Minibinder substitutions against DNA polymerase III subunit epsilon

The target, DNA polymerase III subunit epsilon from Mycoplasmatota (possibly a single domain of it): MNKENKFIVLDIETTGLNPKENEITEISAIKVIDGKIVDQFSTLVSIKGELPEFISRKTHITSDMLLNQPNIEQVMNEFNNFIQDFTLIGHNIKSFDLPFLNYHSIISIGKEITNEAIDTLALAREKLSLSRNKLGNVCSYFGIEYSEEQNHRAMQDVLCTWMVYQELGNIKSTKSKEQYSYHFDKPYTFENKPKLISLNEKSDKLAQFNIVLTGDMPYSRESIIQVIKQNGGIVQNNVILSTSYLVVGQMNNAPTTKYKKAKSLNKIIISFDTFLTFLKEQKILK

The starting design, an 84-residue minibinder: MSKKELTLEENVKIIREAFKDNKDGQYLLEKFKEAHAGKEIITDEDWDAFMADKIEQAEASGGVFAEVVQLIMFGYDALLKKAR

Structure prediction before any mutation:
Amino acid sequence: MNKENKFIVLDIETTGLNPKENEITEISAIKVIDGKIVDQFSTLVSIKGELPEFISRKTHITSDMLLNQPNIEQVMNEFNNFIQDFTLIGHNIKSFDLPFLNYHSIISIGKEITNEAIDTLALAREKLSLSRNKLGNVCSYFGIEYSEEQNHRAMQDVLCTWMVYQELGNIKSTKSKEQYSYHFDKPYTFENKPKLISLNEKSDKLAQFNIVLTGDMPYSRESIIQVIKQNGGIVQNNVILSTSYLVVGQMNNAPTTKYKKAKSLNKIIISFDTFLTFLKEQKILK
Amino acid sequence: MSKKELTLEENVKIIREAFKDNKDGQYLLEKFKEAHAGKEIITDEDWDAFMADKIEQAEASGGVFAEVVQLIMFGYDALLKKAR
């Protein structure tokens, strides 16, 4: 445990990835002293630009909710007073939340955030052998309830991150046996799945793509393979050194053998839903 | 296969032009440059590791941006494969 035992656990929501091009829409934090939550900070932030619809859908923050909220200058003054010199904790905080907060603190009120940070993603990578280290998976590993379908707000993630940090502190850094997070999704049970159909009879839009498919998918496997082949891609039966991507459908109870192999060979793993979106952007699907 | 390996500068030029109208693509390009500062030649292994790391980070941040990052990384990969 940290000897100071003075922490701020935080999470933010934003309009996009790049701090320089985007705005903060919500900041949530708790203040922890000697393992006890002693204060909290939670606010929406008014923005000047547009809130993308997909962000609104995923975060459940609407443009109307941001009306008449404090602006970034007001929020940054209050936030900086709240955090003091405490150590900051967050999931992926070093790559996302802290750069975002620091940039907007400097731009709005001229104040740099110099607090130390502990990243629970980095700790999970070090202390666990999970195939996926997103907050929900780490929570599931420790038996912490986490709903990805709920009206997701930053404070729920803050509380989960605090619990995850505490559990990770109880684990010595070890070369743990590989573990996986599991997920009870009902498989697609219909015997006659619909067919995926390519807009192109033949193209090279997937040229040099060596793709392995695994897990249960909502379209017939043969039709998915046909779409890939029609557009110049290669479907491989096993993950090997030449494999470019593993496309993952739903996996019941345990990672598939192909998933485990892709992790061991450091291959890029994507969800089937993401793959579909990519195919639509390439105008392979409509 | 014996493909031409691109320098960091060559990779950056190709991506910058193709993603000139995609602000997130330009942002992730800066992260690519930062990750490979000091390297002249970018190998397939360097590129694969970068993409895997960025995709995992996006999933870890609550997943709101995971699809956007995956799409951009696939776009980079497809573009660079064509250039070789």

The site ran from a target loop carrying Leu17 and Phe96's neighbouring surface to a basic region around Arg125 and Arg132. Binder helix 2 lay against the target's Leu17, Asn18, Pro19 and Glu21, while helix 3 met Asn92, Leu121 and the arginines. The following binder loop placed Phe65 against the target's Thr15, Gly16, Leu17, Ile55 and Phe96. Helix 4 reached a separate patch that included the target's Phe209, Tyr245 and Phe278.

All structures and outcomes here were computed, and none was measured. Each step was compared with the parent sequence, meaning the best design up to that point.

Step 1. In the K23Q+E59R variant, the predicted interaction with the target was greatly weakened. Binder Lys23 in helix 2 had formed a salt bridge with the target's Glu21, and binder Glu59 in helix 3 had formed one with Arg132. Glutamine removed the first charge, and arginine reversed the second. The variant could not be placed reliably on the target. Repulsion from Arg132 was a plausible cause, although the two substitutions were not separated. Neither was kept.

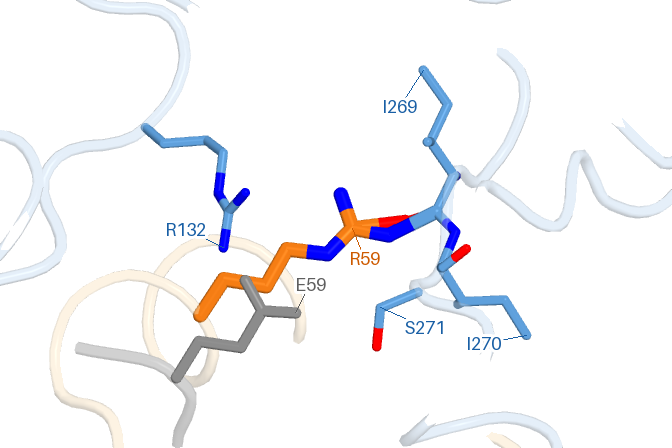
Close-up of E59R with the target's Arg132, Ile269, Ile270 and Ser271, showing the old side chain in gray, the new one in orange and target residues in blue. Throughout, dashed lines are the polar contacts of just the one model drawn; the text follows the consensus of the predictions, so the two can differ.

Step 2. The E59D variant was predicted to associate with the target about as readily as the parent sequence. Aspartate is a methylene shorter than glutamate, but it still formed the salt bridge with the target's Arg132. This suggested that charge mattered more than reach at this position. The parent sequence stayed as it was.

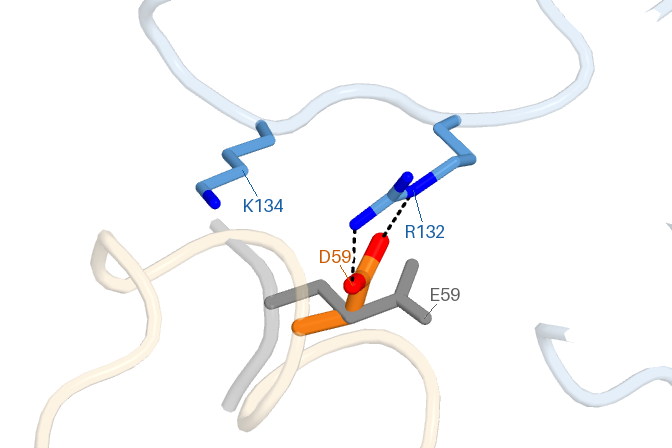
Close-up of E59D with the target's Arg132 and Lys134.

Step 3. Variant Q57A had a far lower predicted affinity than the parent sequence. Binder Gln57, in helix 3, had rested against the target's Asn92 and made a backbone hydrogen bond with it. With alanine there, no dependable pose emerged. As this was the only substitution, the loss pointed to the glutamine side chain, which probably helped seat the helix on this polar part of the target. Gln57 was retained.

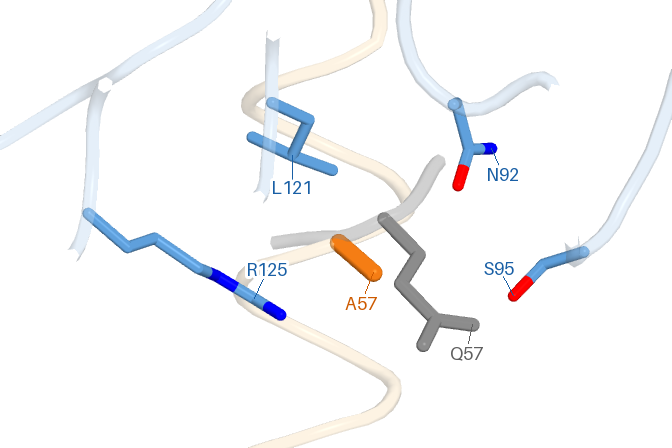
Close-up of Q57A with the target's Asn92, Ser95, Leu121 and Arg125.

Step 4. Our calculations indicated that V64M+E67A disfavored complex formation. Binder Val64, in the loop after helix 3, had leaned on the target's Lys58, and Glu67 in helix 4 had hydrogen-bonded to Thr277. Methionine is longer and more flexible than valine, and alanine has no side-chain group that can accept a hydrogen bond. Either could have contributed, but the variant's position on the target was too uncertain to tell. Both were dropped.

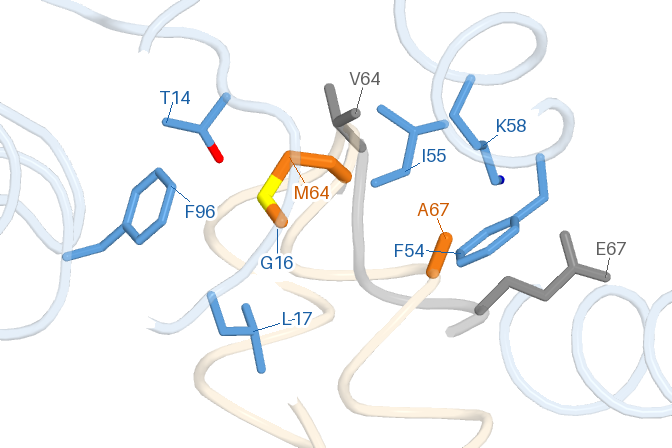
Close-up of V64M+E67A with the target's Thr14, Gly16, Leu17, Phe54, Ile55, Lys58 and Phe96.

Step 5. Predicted binding affinity following A52F+K81R turned out higher. Binder Ala52 in helix 3 had only grazed the target's Ile268, whereas phenylalanine lay against both Ile268 and Asn266. In helix 4, binder Lys81 had touched the target's Gln208 and Phe209, and arginine kept only the Phe209 contact. The added nonpolar surface at position 52 was a possible explanation, but the gain belonged to the pair. Both substitutions were carried into the parent sequence.

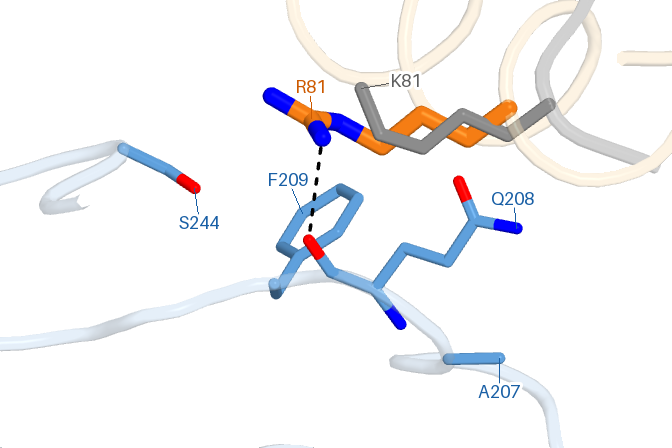
Close-up of K81R with the target's Ala207, Gln208, Phe209 and Ser244.

Step 6. In the A60Y+A78E variant, the modelled interaction was much weaker. Both binder alanines had sat against hydrophobic target residues, Ala60 in helix 3 against Leu121 and Ala78 in helix 4 against Phe209. Tyrosine may have been too bulky for the first spot, and a carboxylate may have been poorly suited to the second. No trustworthy complex was obtained to distinguish these ideas, and the alanines stayed.

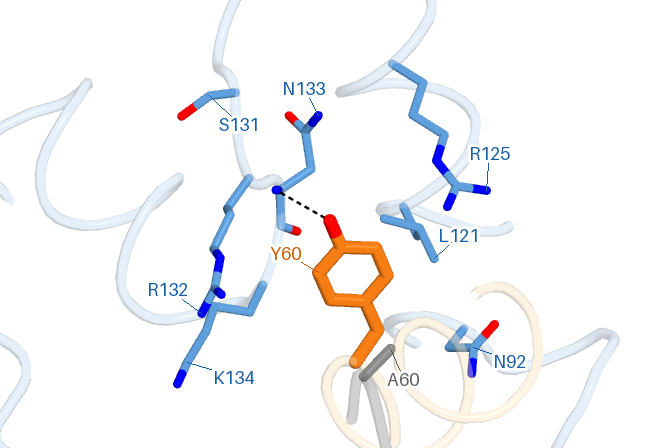
Close-up of A60Y with the target's Asn92, Leu121, Arg125, Ser131, Arg132, Asn133 and Lys134.

Step 7. The Q70Y variant was expected to associate more readily than the parent sequence. Binder Gln70 in helix 4 had touched the target's Thr274 and hydrogen-bonded to it, but tyrosine made no persistent contact with the target. Binder Met51 also lost its contact with the target's Ile268, and Leu71 lost its contact with Glu281. These losses did not explain the gain, though they suggested that this outer patch was dispensable. Q70Y joined the parent sequence.

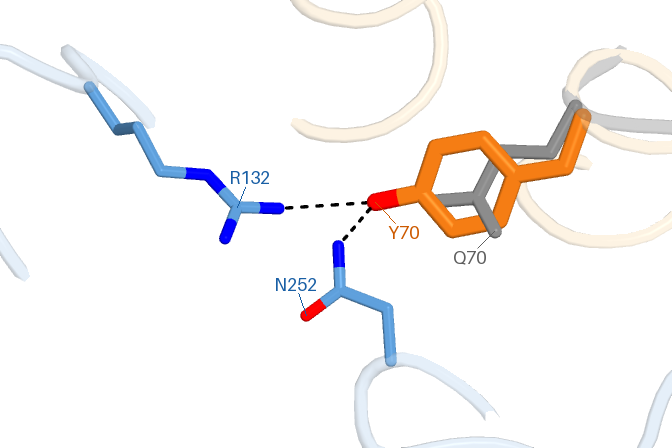
Close-up of Q70Y with the target's Arg132 and Asn252, with the old binder overlaid on the new pose.

Step 8. For variant E59D+Y70L, computed affinity was lower than for the parent sequence. Binder Asp59 kept the salt bridge to the target's Arg132 but lost the contact that glutamate now made with Lys134. Unlike tyrosine, binder Leu70 touched the target, at Ile270 and Thr274. The pose moved, bringing binder Leu28 onto the target's Leu17, Met51 onto Ile268 and Arg81 onto Gln208. Meanwhile, binder Asp24 left Leu17, Ser61 left Phe96, and Glu56 lost its hydrogen bond to the backbone of Asn133. The new contacts apparently did not repay those losses. E59D had been neutral in an earlier background, which cast suspicion on Y70L without isolating it. Neither was kept.

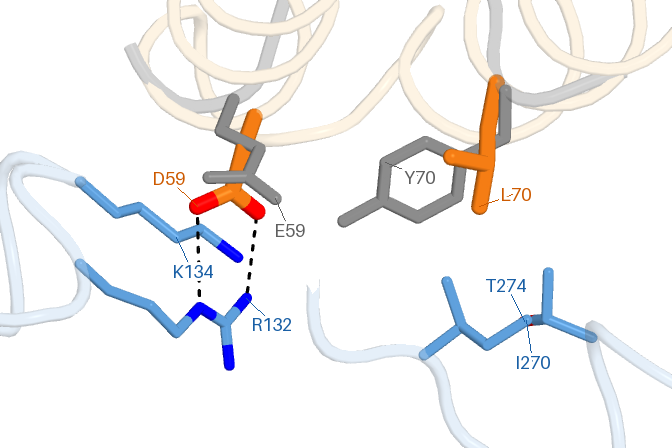
Close-up of E59D+Y70L with the target's Arg132, Lys134, Ile270 and Thr274, with the old binder overlaid on the new pose.

Step 9. Our calculations indicated that Y27T+F52L strongly disfavored complex formation. Binder Tyr27 in helix 2 had covered the target's Leu17, Asn18 and Pro19, while Phe52 by now only brushed Ser131. The variant had no well-defined pose. A small, branched threonine could hardly cover the same surface as an aromatic ring, so Y27T was the likelier cause, although F52L could not be excluded. The parent sequence was unchanged.

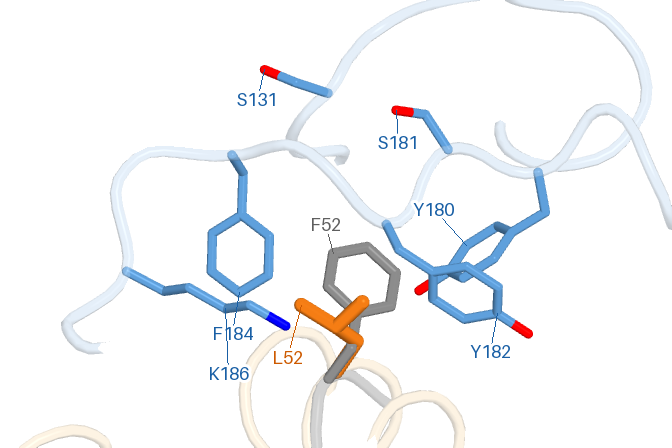
Close-up of F52L with the target's Ser131, Tyr180, Ser181, Tyr182, Phe184 and Lys186, with the variant overlaid on the earlier design's pose.

Step 10. Expected affinity following F52A+V64P came out far lower. At binder position 52, one marginal contact replaced another, with the target's Ile268 taking the place of Ser131. Binder Val64 had nestled against the target's Ile55, Lys58 and Thr59, whereas proline met Phe54, Ile55 and Lys58. The binder shifted, with Leu28 gaining contact with the target's Leu17, and Met51 with Tyr245 and Ile268. It lost the Glu59 salt bridge to Arg132, the Glu56 hydrogen bond to the Asn133 backbone and the Ser61 contact with Phe96. Proline restricts the backbone and may have reshaped the loop enough to displace helix 3, but the return to Ala52 could also have contributed. Both were discarded.

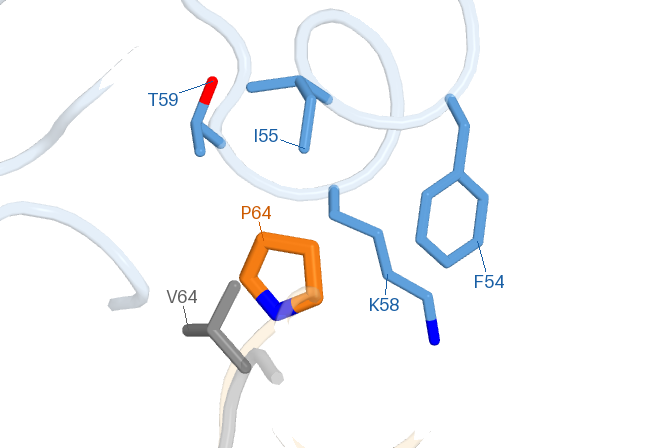
Close-up of V64P with the target's Phe54, Ile55, Lys58 and Thr59, with the old binder overlaid on the new pose.

Step 11. In the K13E variant, the predicted interaction was weakened. Binder position 13, in helix 1, had no lasting target contact as either lysine or glutamate, yet the pose changed. The charge reversal may have acted within the binder, but the contacts offered no explanation. Lys13 was retained.

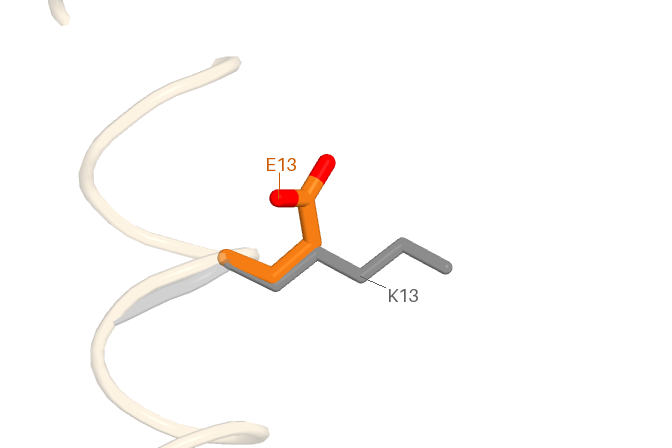
Close-up of K13E, with the old binder overlaid on the new pose and no target residue near enough to be drawn.

Step 12. The K23A+Y27F variant was modelled as associating about as readily as the parent sequence. Binder Ala23 gave up the salt bridge and only skimmed the target's Glu21, while Phe27 covered Leu17, Asn18 and Pro19 as tyrosine had. Unless the two effects cancelled, the ring mattered more than its hydroxyl and the Lys23 salt bridge was expendable. That reading also made E59R the likelier source of the loss in step 1. The pair was not carried forward.

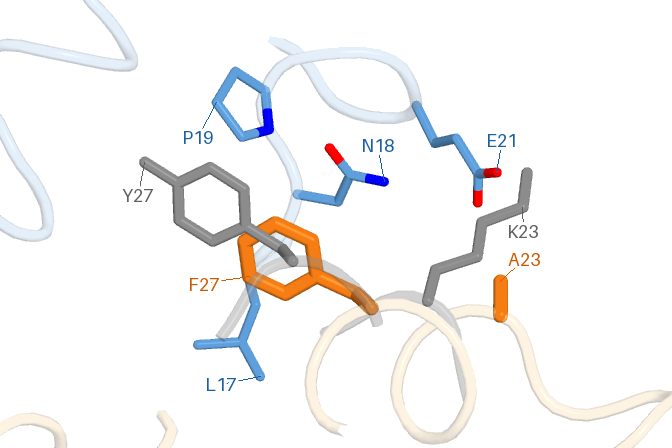
Close-up of K23A+Y27F with the target's Leu17, Asn18, Pro19 and Glu21.

Step 13. Variant F74E had a predicted affinity similar to that of the parent sequence. In the starting design, binder Phe74 in helix 4 had lain against the target's Tyr245, Ile270 and Phe278, but it no longer had any consistent contact. Glutamate had none either, though the pose shifted. This disengagement probably explained why so drastic a change in chemistry was tolerated. The parent sequence stayed the same.

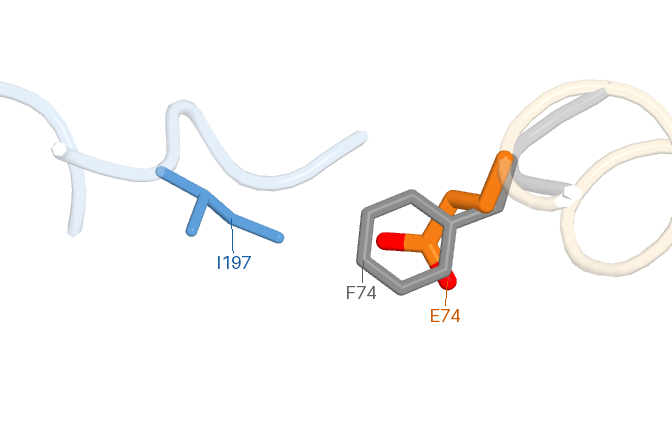
Close-up of F74E with the target's Ile197, with the old binder overlaid on the new pose.

Step 14. Our calculations indicated that L71K+F74E favored complex formation. Neither binder position engaged the target steadily before or after, and although the pose moved, direct contacts did not account for the gain. Since F74E alone had been neutral, Lys71 appeared to make the difference, either by itself or together with Glu74. Opposite charges three residues apart can pair along a helix, and replacing exposed hydrophobic side chains might discourage competing poses, but both ideas were conjecture. The two substitutions entered the parent sequence.

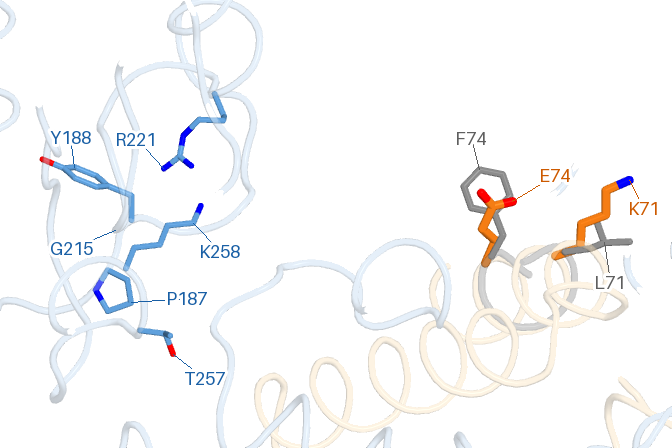
Close-up of L71K+F74E with the target's Pro187, Tyr188, Gly215, Arg221, Thr257 and Lys258.

Step 15. Computed affinity following E56K turned out far lower. Binder Glu56 in helix 3 had formed a salt bridge with the target's Arg125, hydrogen-bonded to both the side chain and backbone of Asn133, and pressed against Leu121 and Asn133. With lysine, the binder found no reliable placement. Lysine could not accept those hydrogen bonds and was probably repelled by Arg125. Glu56 was retained.

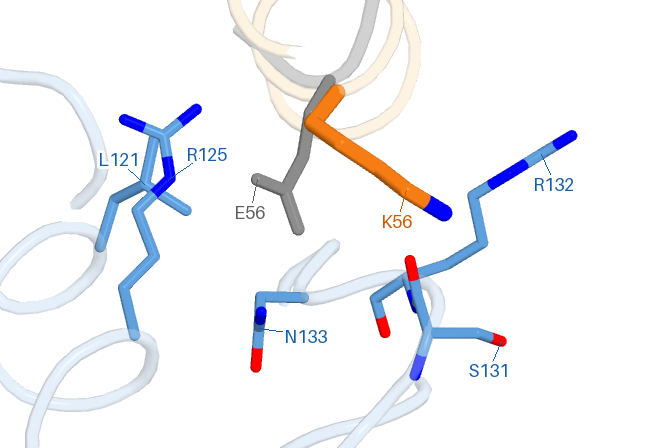
Close-up of E56K with the target's Leu121, Arg125, Ser131, Arg132 and Asn133, with the variant overlaid on the earlier design's pose.

Step 16. In the E56T+Q57F variant, the predicted interaction was severely weakened. Binder Thr56 kept only the contact with the target's Leu121, losing the Arg125 salt bridge and the hydrogen bonds to Asn133. Binder Phe57 touched the target's Leu17, Asn92, Ser95 and Phe96, but lacked glutamine's hydrogen bonds to Asn92 and Ser95. The pose shifted, and binder Ser61 came away from Phe96. Broader packing apparently could not replace the polar network, though the share of each substitution was unknown. Neither was kept.

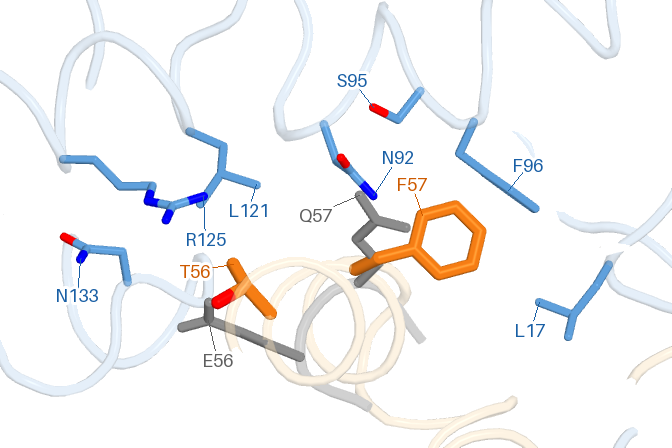
Close-up of E56T+Q57F with the target's Leu17, Asn92, Ser95, Phe96, Leu121, Arg125 and Asn133.

Step 17. The N22D variant was predicted to associate about as readily as the parent sequence. Binder position 22, in a loop just before helix 2, made no sustained target contact as asparagine or aspartate. The pose moved, but the added charge seemed to matter little. The substitution was not adopted.

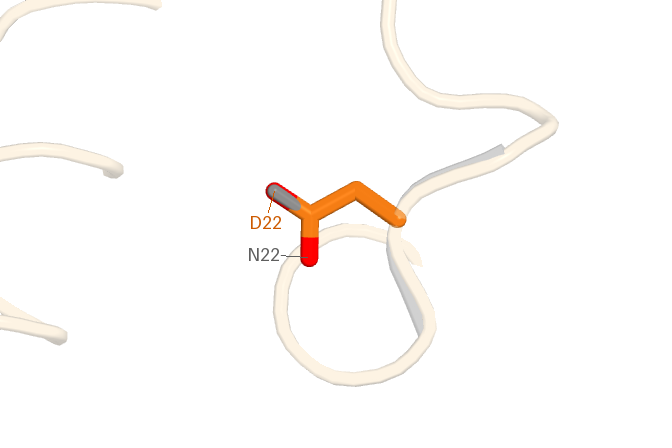
Close-up of N22D, with the old binder overlaid on the new pose and no target residue near enough to be drawn.

The best design overall came from step 14 and carried A52F+Q70Y+L71K+F74E+K81R. Its interface was modelled with confidence, and its predicted binding was far better than that of the starting design.

Its sequence: MSKKELTLEENVKIIREAFKDNKDGQYLLEKFKEAHAGKEIITDEDWDAFMFDKIEQAEASGGVFAEVVYKIMEGYDALLRKAR

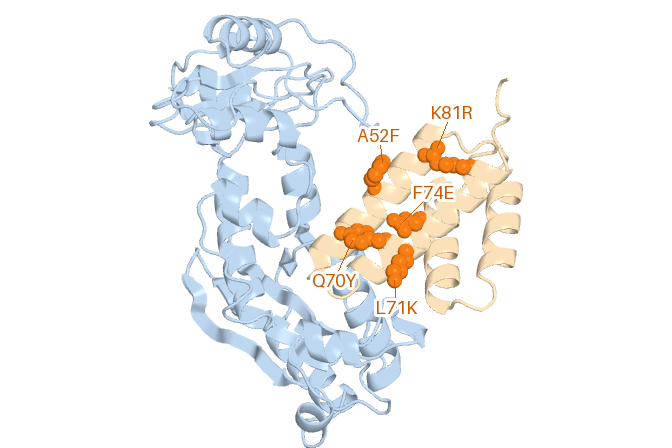
The whole final complex, with the target in pale blue, the binder in pale orange and the side chains that differ from the start as orange spheres.

The predictions favored a polar, acidic face on binder helix 3. The clearest requirements were Glu56, bonded to the target's Arg125 and Asn133, and Gln57, bonded to Asn92 and Ser95. An acid at binder position 59 suited the target's Arg132, and a small residue at 60 probably suited Leu121. Binder Asp53 and Ser61 completed this face, meeting Arg125 and Asn92 respectively, but were never varied.

Beside that face, the predictions favored nonpolar packing. Either tyrosine or phenylalanine served at binder position 27, over the target's Leu17 and Pro19, and valine at 64 fitted against Ile55, Lys58 and Thr59. Binder Phe65, Val68 and Val69, all untested, covered the patch formed by the target's Leu17, Phe54, Ile55 and Phe96.

The calculations argued against positive charge facing the target's arginines and against losing the polar side chains at binder positions 56 and 57. Paired substitutions also counselled against a small residue at 27, bulk at 60, and methionine or proline at 64. None of the five retained substitutions made a steady contact in the final complex, so the predictions favored preserving the central contacts and varying the surface around them, with no need to hold helix 4 on the target's outer patch.